This target is the VRR-NUC domain-containing protein from Candidatus Kaiserbacteria bacterium.

Target sequence: MHRAARRDKNEAEIIEALRRHGYSVDQVDSDGTPDLLVGFAGINLLMEVKSKSGKLTKPQVKWHEHWGGQKAIIRSVDEALNVAEGYFNA

Starting binder sequence: MKLMVDGRLTDDPAELIAFFRRELDRLRRLLAAAEADPRATRRERTALRRHIRRVEALIEELQQ

Co-folded model of the target and the binder:
């Protein structure tokens, strides 16, 4: 699929960068859930990967409204690294 | 401190230390690779060193 191939490239760059900076990363492939599960030192963070202009879909909005765990929306490698650094080093 | 280790909630210092030592080993391997890789950035190496120091501190705290 065109979206899947483009998602793979952008997401792959973010995954590689997070892993190179010392985070465990795996992909979550479910409708409405964030794209990445990120871990460090016993703590998890979910990350939703969007393009610069991307908006949450209705399923994503619904999921984010009721999920009681930690989650973030990120749009670039730099943002992913900044969020992870701030969250896990807090 | 309590973590889920091997699917069970635990506060046993020995189990927690073992978990953090595996994390430390992973981070040390990543740092060694980054130090050998001319394409690795200063940000990558700095982050890995900071993460290692944090995990070392967690282990030290559990040993007290």
């Amino acid at each position: 699929m065109h979206r899947a191939a483009r998602r793979d490239k952008n997401e792959a760059e973010i995954i590689e960068a997070l892993r190179r900076h010392g985070y465990s990363v795996d992909q979550v492939d479910s409708d409405g859930t964030p794209d990445l599960l990120v871990g460090f030192a016993g703590i998890n963070l979910l990350m939703e990967v969007k393009s610069k202009s991307g908006k949450l879909t209705k399923p994503q909005v619904k999921w984010h409204e009721h999920w009681g765990g930690q989650k973030a929306i990120i749009r670039s490698v730099d943002e992913a690294l900044n969020v992870a650094e701030g969250y896990f080093n807090a | 401190m309590k973590l889920m280790v091997d699917g069970r909630l635990t506060d046993d210092p020995a189990e927690l230390i073992a978990f953090f030592r595996r994390e430390l080993d992973r981070l040390r391997r990543l740092l060694a690779a980054a130090e050998a890789d001319p394409r690795a950035t200063r940000r990558e190496r700095t982050a890995l060193r900071r993460h290692i120091r944090r995990v070392e501190a967690l282990i030290e705290e559990l040993q007290q």

Every structure here is computed, and every change in binding reflects how a structure prediction model scores the interface of each variant; nothing is measured.

## Design 1: R26->Q, R43->M, E44->A

The starting design serves as the first reference. Against it, these three mutations together are predicted to weaken binding by a large margin, so none is kept. In the reference, R43 on the binder's helix 2 forms salt bridges with the target's D78 and E85, hydrogen-bonds N82 and packs on L81. Its neighbor E44 pairs with the target's R20 and packs on R20 and H21. On helix 1, the side chain of R26 hydrogen-bonds the backbone of the target's G22. The model places the variant too uncertainly to read its new contacts. A likely reason is lost charge: M43 and A44 cannot form salt bridges.

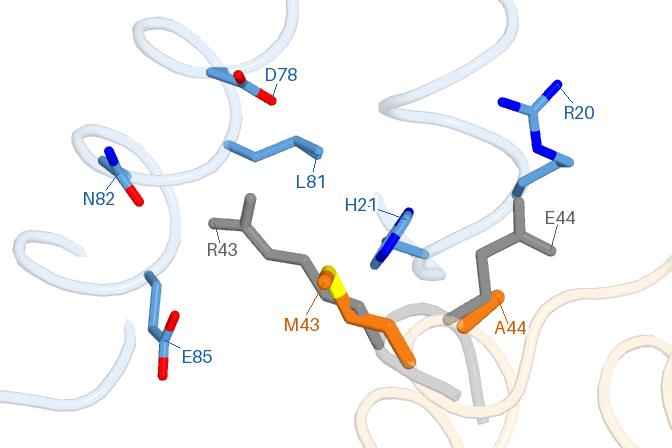
R43->M and E44->A, with old side chains in gray, new ones in orange and the target's R20, H21, D78, L81, N82 and E85 in blue. Dashes in these pictures mark polar contacts in a single prediction; the text follows the consensus of the predictions, so the two can differ.

## Design 2: R26->L, H51->S

This pair is predicted to be highly damaging, and the reference stands. H51, on helix 2, is a busy residue: its side chain hydrogen-bonds the backbone of the target's H21 and also bonds to Y23, while packing on G22, Y23 and F40. No reliable pose emerges for S51 or L26. Serine is polar but much smaller than histidine, so it probably cannot cover the same surface; leucine at 26 also gives up a polar side chain. The two effects cannot be separated here.

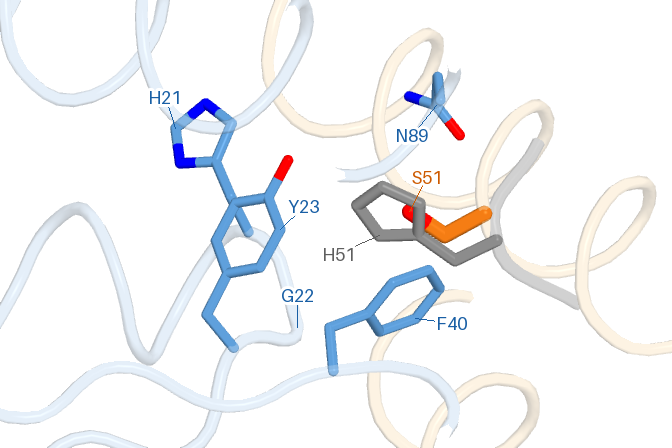
H51->S beside the target's H21, G22, Y23, F40 and N89.

## Design 3: R26->Q, L30->F, D37->E

Computed binding goes down, and the reference is unchanged. L30 sits on helix 1 at the fringe of the interface, only grazing the target's R19 and G22. D37, in the loop between the helices, forms a salt bridge with the target's R20. E37 keeps the negative charge, so charge loss at 37 cannot be the explanation. The larger F30 may fit poorly at the fringe, but with the variant's pose unclear, the contacts leave the cause open.

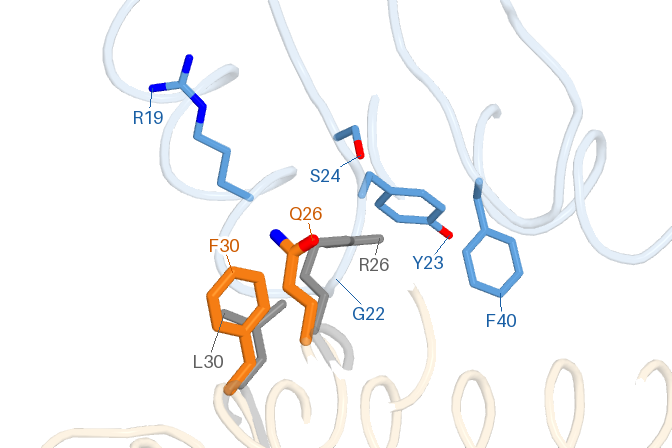
R26->Q and L30->F near the target's R19, G22, Y23, S24 and F40.

## Design 4: L3->Y, R26->K

This is a poorer predicted binder than the reference, which stays in place. L3, on the first strand, packs on the target's G42. Tyrosine is bulkier and brings a hydroxyl group, which may suit that small contact less well. K26 keeps the positive charge of arginine, so charge alone does not secure this position. The prediction does not settle on a pose, and the two mutations share the result.

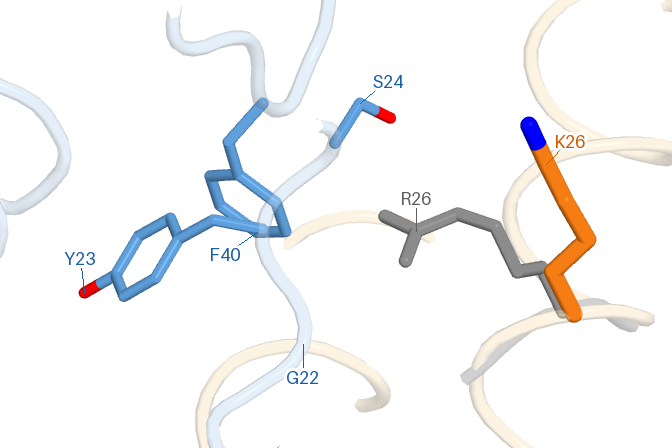
R26->K near the target's G22, Y23, S24 and F40.

## Design 5: L27->M, R54->Y

These mutations are predicted to be tolerated: computed binding is about the same, and the reference is kept. This time the contacts can be read. M27, on helix 1, still packs on the target's F40 but loses G22. Y54, on helix 2, also keeps F40, but the hydrogen bond from R54's side chain to the backbone of F88 is gone. Elsewhere, E23 loses its contacts with A41, while R50 gains a hydrogen bond to the backbone of A90 and H51 packs on A90. Gains and losses plausibly offset each other, with F40 still covered by both mutated residues.

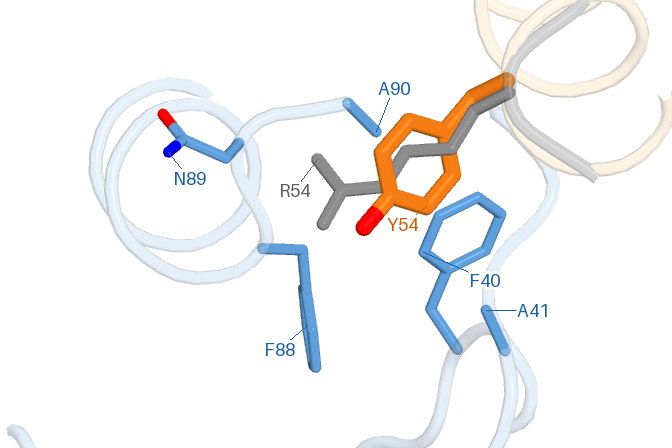
R54->Y beside the target's F40, A41, F88, N89 and A90.

## Design 6: E23->D, R26->K, R50->H

The trio is predicted to bind worse, and the reference remains. On helix 1, E23 packs on the target's A41 and its side chain hydrogen-bonds A41's backbone; the shorter D23 only grazes F40 and A41. K26 swaps the bond to G22's backbone for one to S24. On helix 2, R50 gives up its salt bridge with E85, and H50 instead bonds to and packs on N89. Histidine is a weaker partner for an acid than arginine, which may contribute, though all three changes act at once.

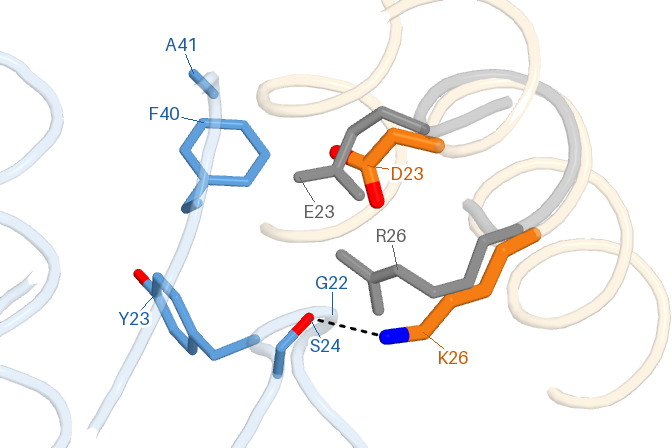
R26->K and E23->D near the target's G22, Y23, S24, F40 and A41.

## Design 7: R26->L, L30->W, E44->W

Computed binding falls sharply, so nothing is carried forward. E44's salt bridge with the target's R20 needs a negative charge, and tryptophan has none. It is also far larger than glutamate, in a spot packed against R20 and H21. Lost charge is the simplest inference, but L26 and W30 change too, and the variant has no trustworthy pose.

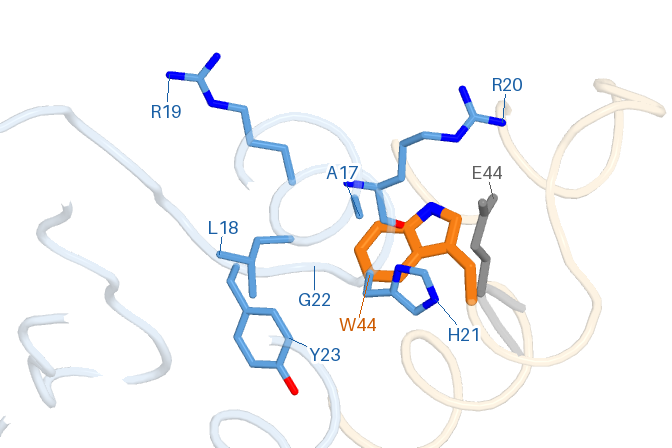
E44->W, with the variant laid onto the earlier design's pose, near the target's A17, L18, R19, R20, H21, G22 and Y23.

## Design 8: D37->Q, E44->L

The pair is predicted to be strongly damaging, and the reference holds. Both original residues are acids paired with the same target residue, R20. Glutamine is polar but neutral, and leucine is greasy and neutral, so the likely cost is that R20 loses both negative partners. The new arrangement itself is not predicted with confidence.

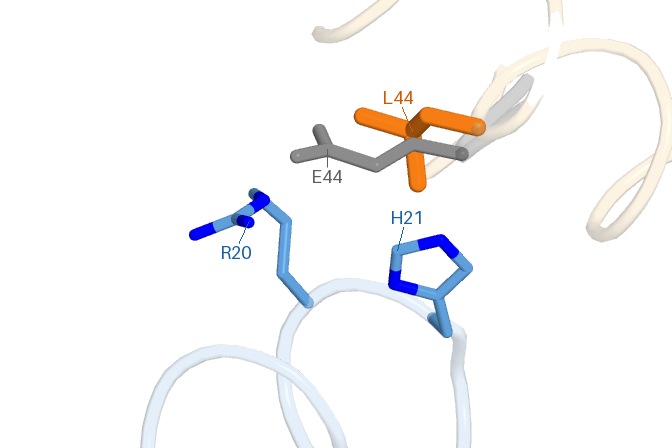
E44->L beside the target's R20 and H21.

## Design 9: L30->I, R43->E, E44->N, R50->L

This design is predicted to weaken binding, and the reference stays. R43 faces the target's acids D78 and E85, and R50 also pairs with E85. E43 would set an acid against acids, while L50 has no charge to offer. N44 keeps polarity but not the charge that pairs with R20. Unfavorable charge is the plausible common thread, although no clear pose confirms it.

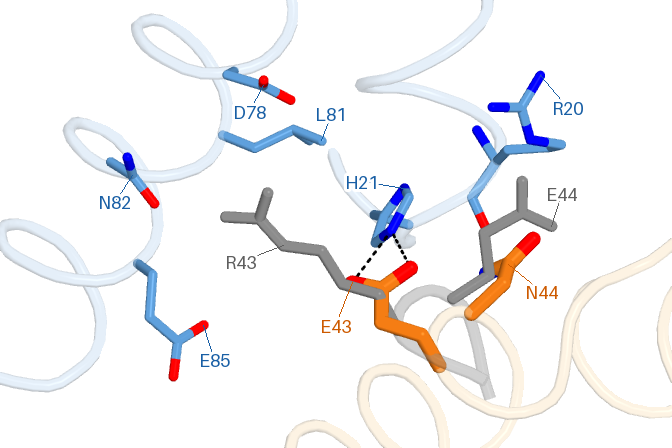
R43->E and E44->N near the target's R20, H21, D78, L81, N82 and E85.

## Design 10: E23->D, D37->E, E44->R, R50->A

Here the predicted loss is large, and the reference is retained. R44 puts a positive charge where the binder had a negative one facing the target's R20, so repulsion is a reasonable inference. A50 also removes the salt bridge to E85. D23 and E37 keep their charges. The model gives no dependable pose with which to divide the blame.

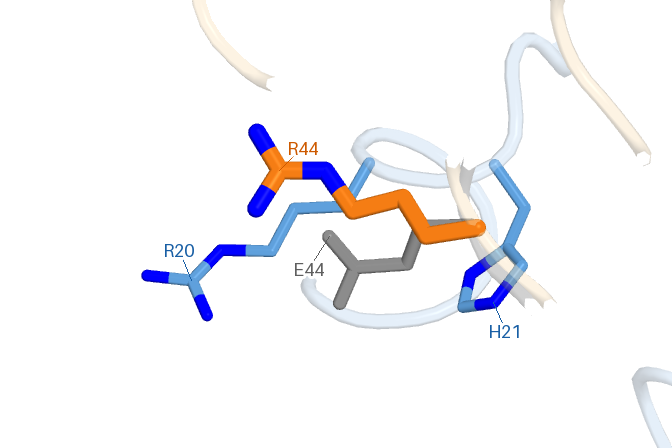
E44->R beside the target's R20 and H21.

## Design 11: H51->N, R54->K

Together these mutations are predicted to strengthen binding, and both carry forward in a new reference. N51 keeps the side-chain hydrogen bond to the backbone of the target's H21 and the packing on F40. It adds a bond to N89 but loses its contacts with G22 and Y23. K54 still packs on F40, without the bond to F88's backbone. R50 now packs on E85, while E23 no longer packs on A41. Asparagine is smaller than histidine yet still polar, which may let it keep the key bond in less space. The share owed to each mutation is unknown.

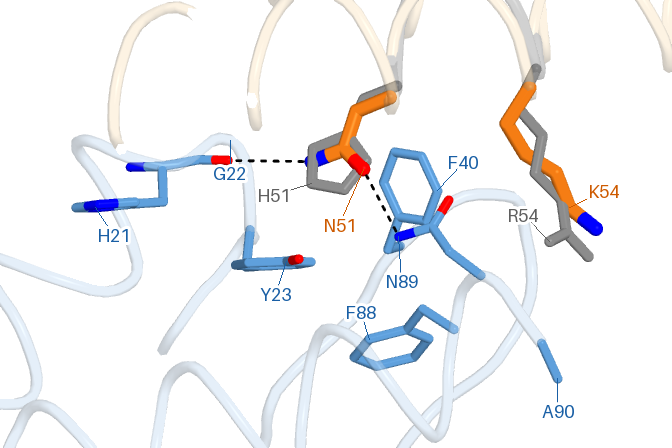
H51->N and R54->K near the target's H21, G22, Y23, F40, F88, N89 and A90.

## Design 12: D37->L, A40->T, R43->W, A47->L

Measured against the new reference, this design is predicted to bind far worse, and it is set aside. W43 and L37 both replace charged residues that form salt bridges, R43 with the target's D78 and E85, D37 with R20. A47, on helix 2, packs its small side chain on H21, where leucine is bulkier; A40 only brushes R20. Lost charge is the likeliest contributor, but the pose is too uncertain to rank the four.

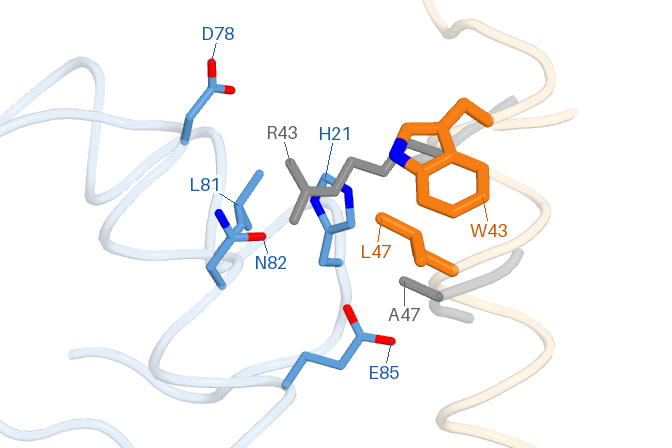
R43->W and A47->L near the target's H21, D78, L81, N82 and E85.

## Design 13: K2->R, L9->E, E44->D

This is a better predicted binder, and all three mutations join the reference. Positions 2 and 9 have no steady target contact before or after. D44 keeps the salt bridge with the target's R20 and the packing on H21, and adds a hydrogen bond to H21. Elsewhere, N51 regains Y23 through a bond and packing, and R43 reaches H21, while F19 loses G42 and D37 loses its salt bridge with R20. Aspartate preserves the charge on a shorter side chain, which may suit this spot, but the gain belongs to the set.

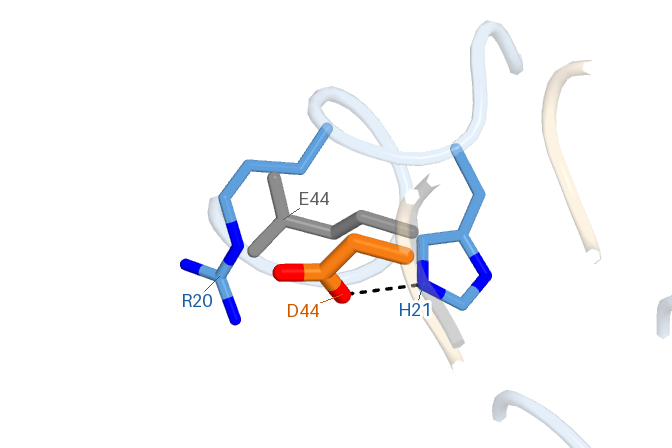
E44->D beside the target's R20 and H21.

## Design 14: F20->M, L27->R, L48->A

Computed binding drops steeply, and the reference is unchanged. All three original residues are nonpolar: F20 packs on the target's A41, L27 on G22 and F40, and L48 on H21. R27 brings charge to a greasy contact, and A48 leaves little side chain to pack. Lost nonpolar packing is the probable cause, though the variant's pose is unresolved.

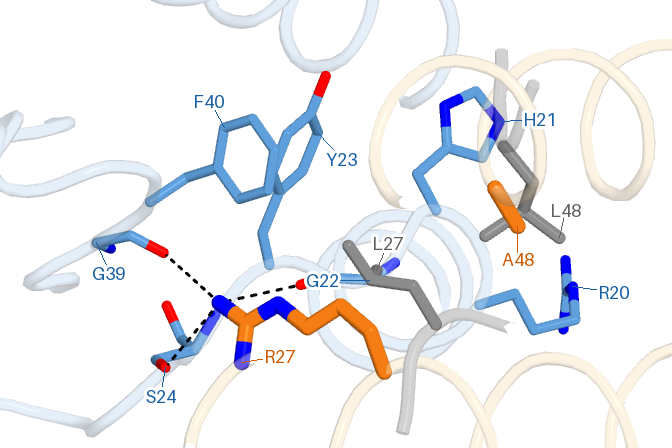
L27->R and L48->A near the target's R20, H21, G22, Y23, S24, G39 and F40.

## Design 15: M4->T, R8->E, E23->K, Q63->R

These four mutations are predicted to be advantageous, and all become part of the reference. None of the residues, old or new, has a steady contact with the target. F20 gains packing on G42, but R26 loses its bond to G22's backbone and R43 its packing on H21. The contacts do not explain the improvement.

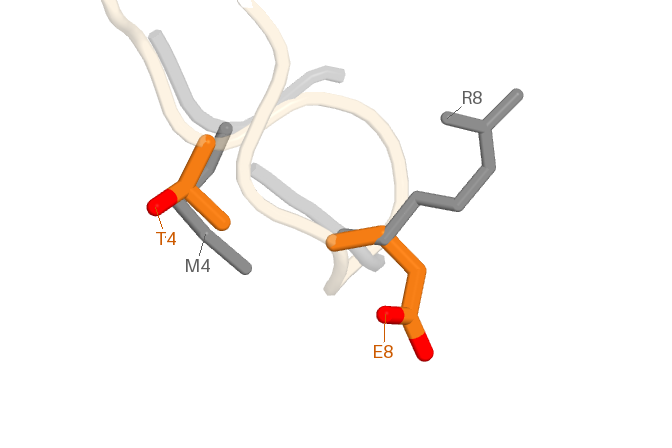
M4->T and R8->E, with no target residue close enough to be drawn.

## Design 16: R43->I, R50->T

The pair is predicted to be severely damaging, so the reference keeps both arginines. R43 pairs with the target's D78 and E85, and R50 pairs with E85 and packs on E85 and N89. Neither isoleucine nor threonine carries a charge, so the acids probably lose their partners. No firm pose is available for the variant.

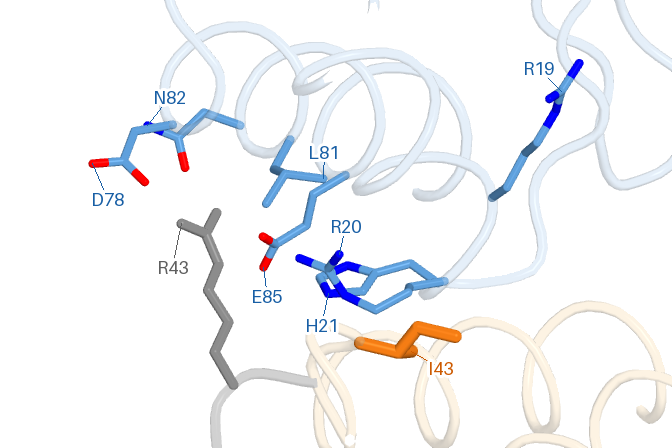
R43->I, with the variant laid onto the earlier design's pose, near the target's R19, R20, H21, D78, L81, N82 and E85.

## What this target wants from a binder

The best design overall is Design 15, which combines the mutations of Designs 11, 13 and 15 and is predicted to bind far better than the starting design.

Final binder sequence: MRLTVDGEETDDPAELIAFFRRKLDRLRRLLAAAEADPRATRRDRTALRRNIRKVEALIEELRQ

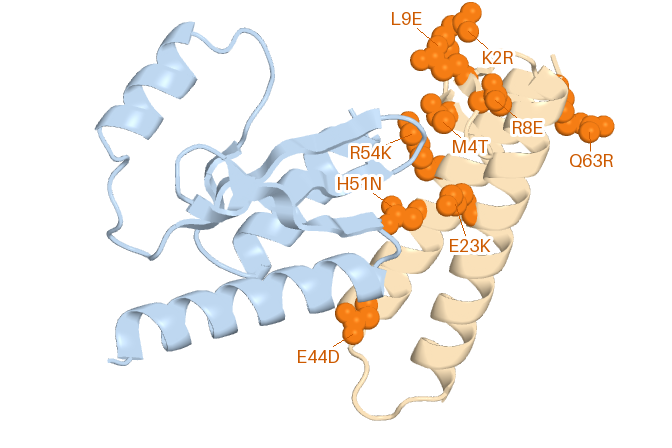
The whole final complex, with the target in pale blue, the binder in pale orange and the side chains that differ from the start as orange spheres.

The predictions favor a helix 2 whose charges answer the target's. At 43 and 50, arginine faces the acids D78 and E85; every replacement tried there sits in a design predicted to be worse, whether neutral, acidic or, at 50, histidine. Position 44 wants an acid for R20: aspartate appears in an improved design, while neutral or positive residues appear only in poorer ones.

At 51, a polar side chain that reaches H21's backbone looks useful, with asparagine favored and serine doubtful. Position 54 needs to cover F40, and lysine and tyrosine both manage it. Nonpolar residues at 3, 20, 27 and 48 supply packing, and a small alanine at 47 suits H21. Avoid charge at 27.

Some lessons stay open. Every change at R26 accompanies a predicted loss, yet its bond to G22 is absent from the final design. D37 likewise loses its salt bridge as predictions improve. Because every design changes several residues at once, these are preferences to test, not rules.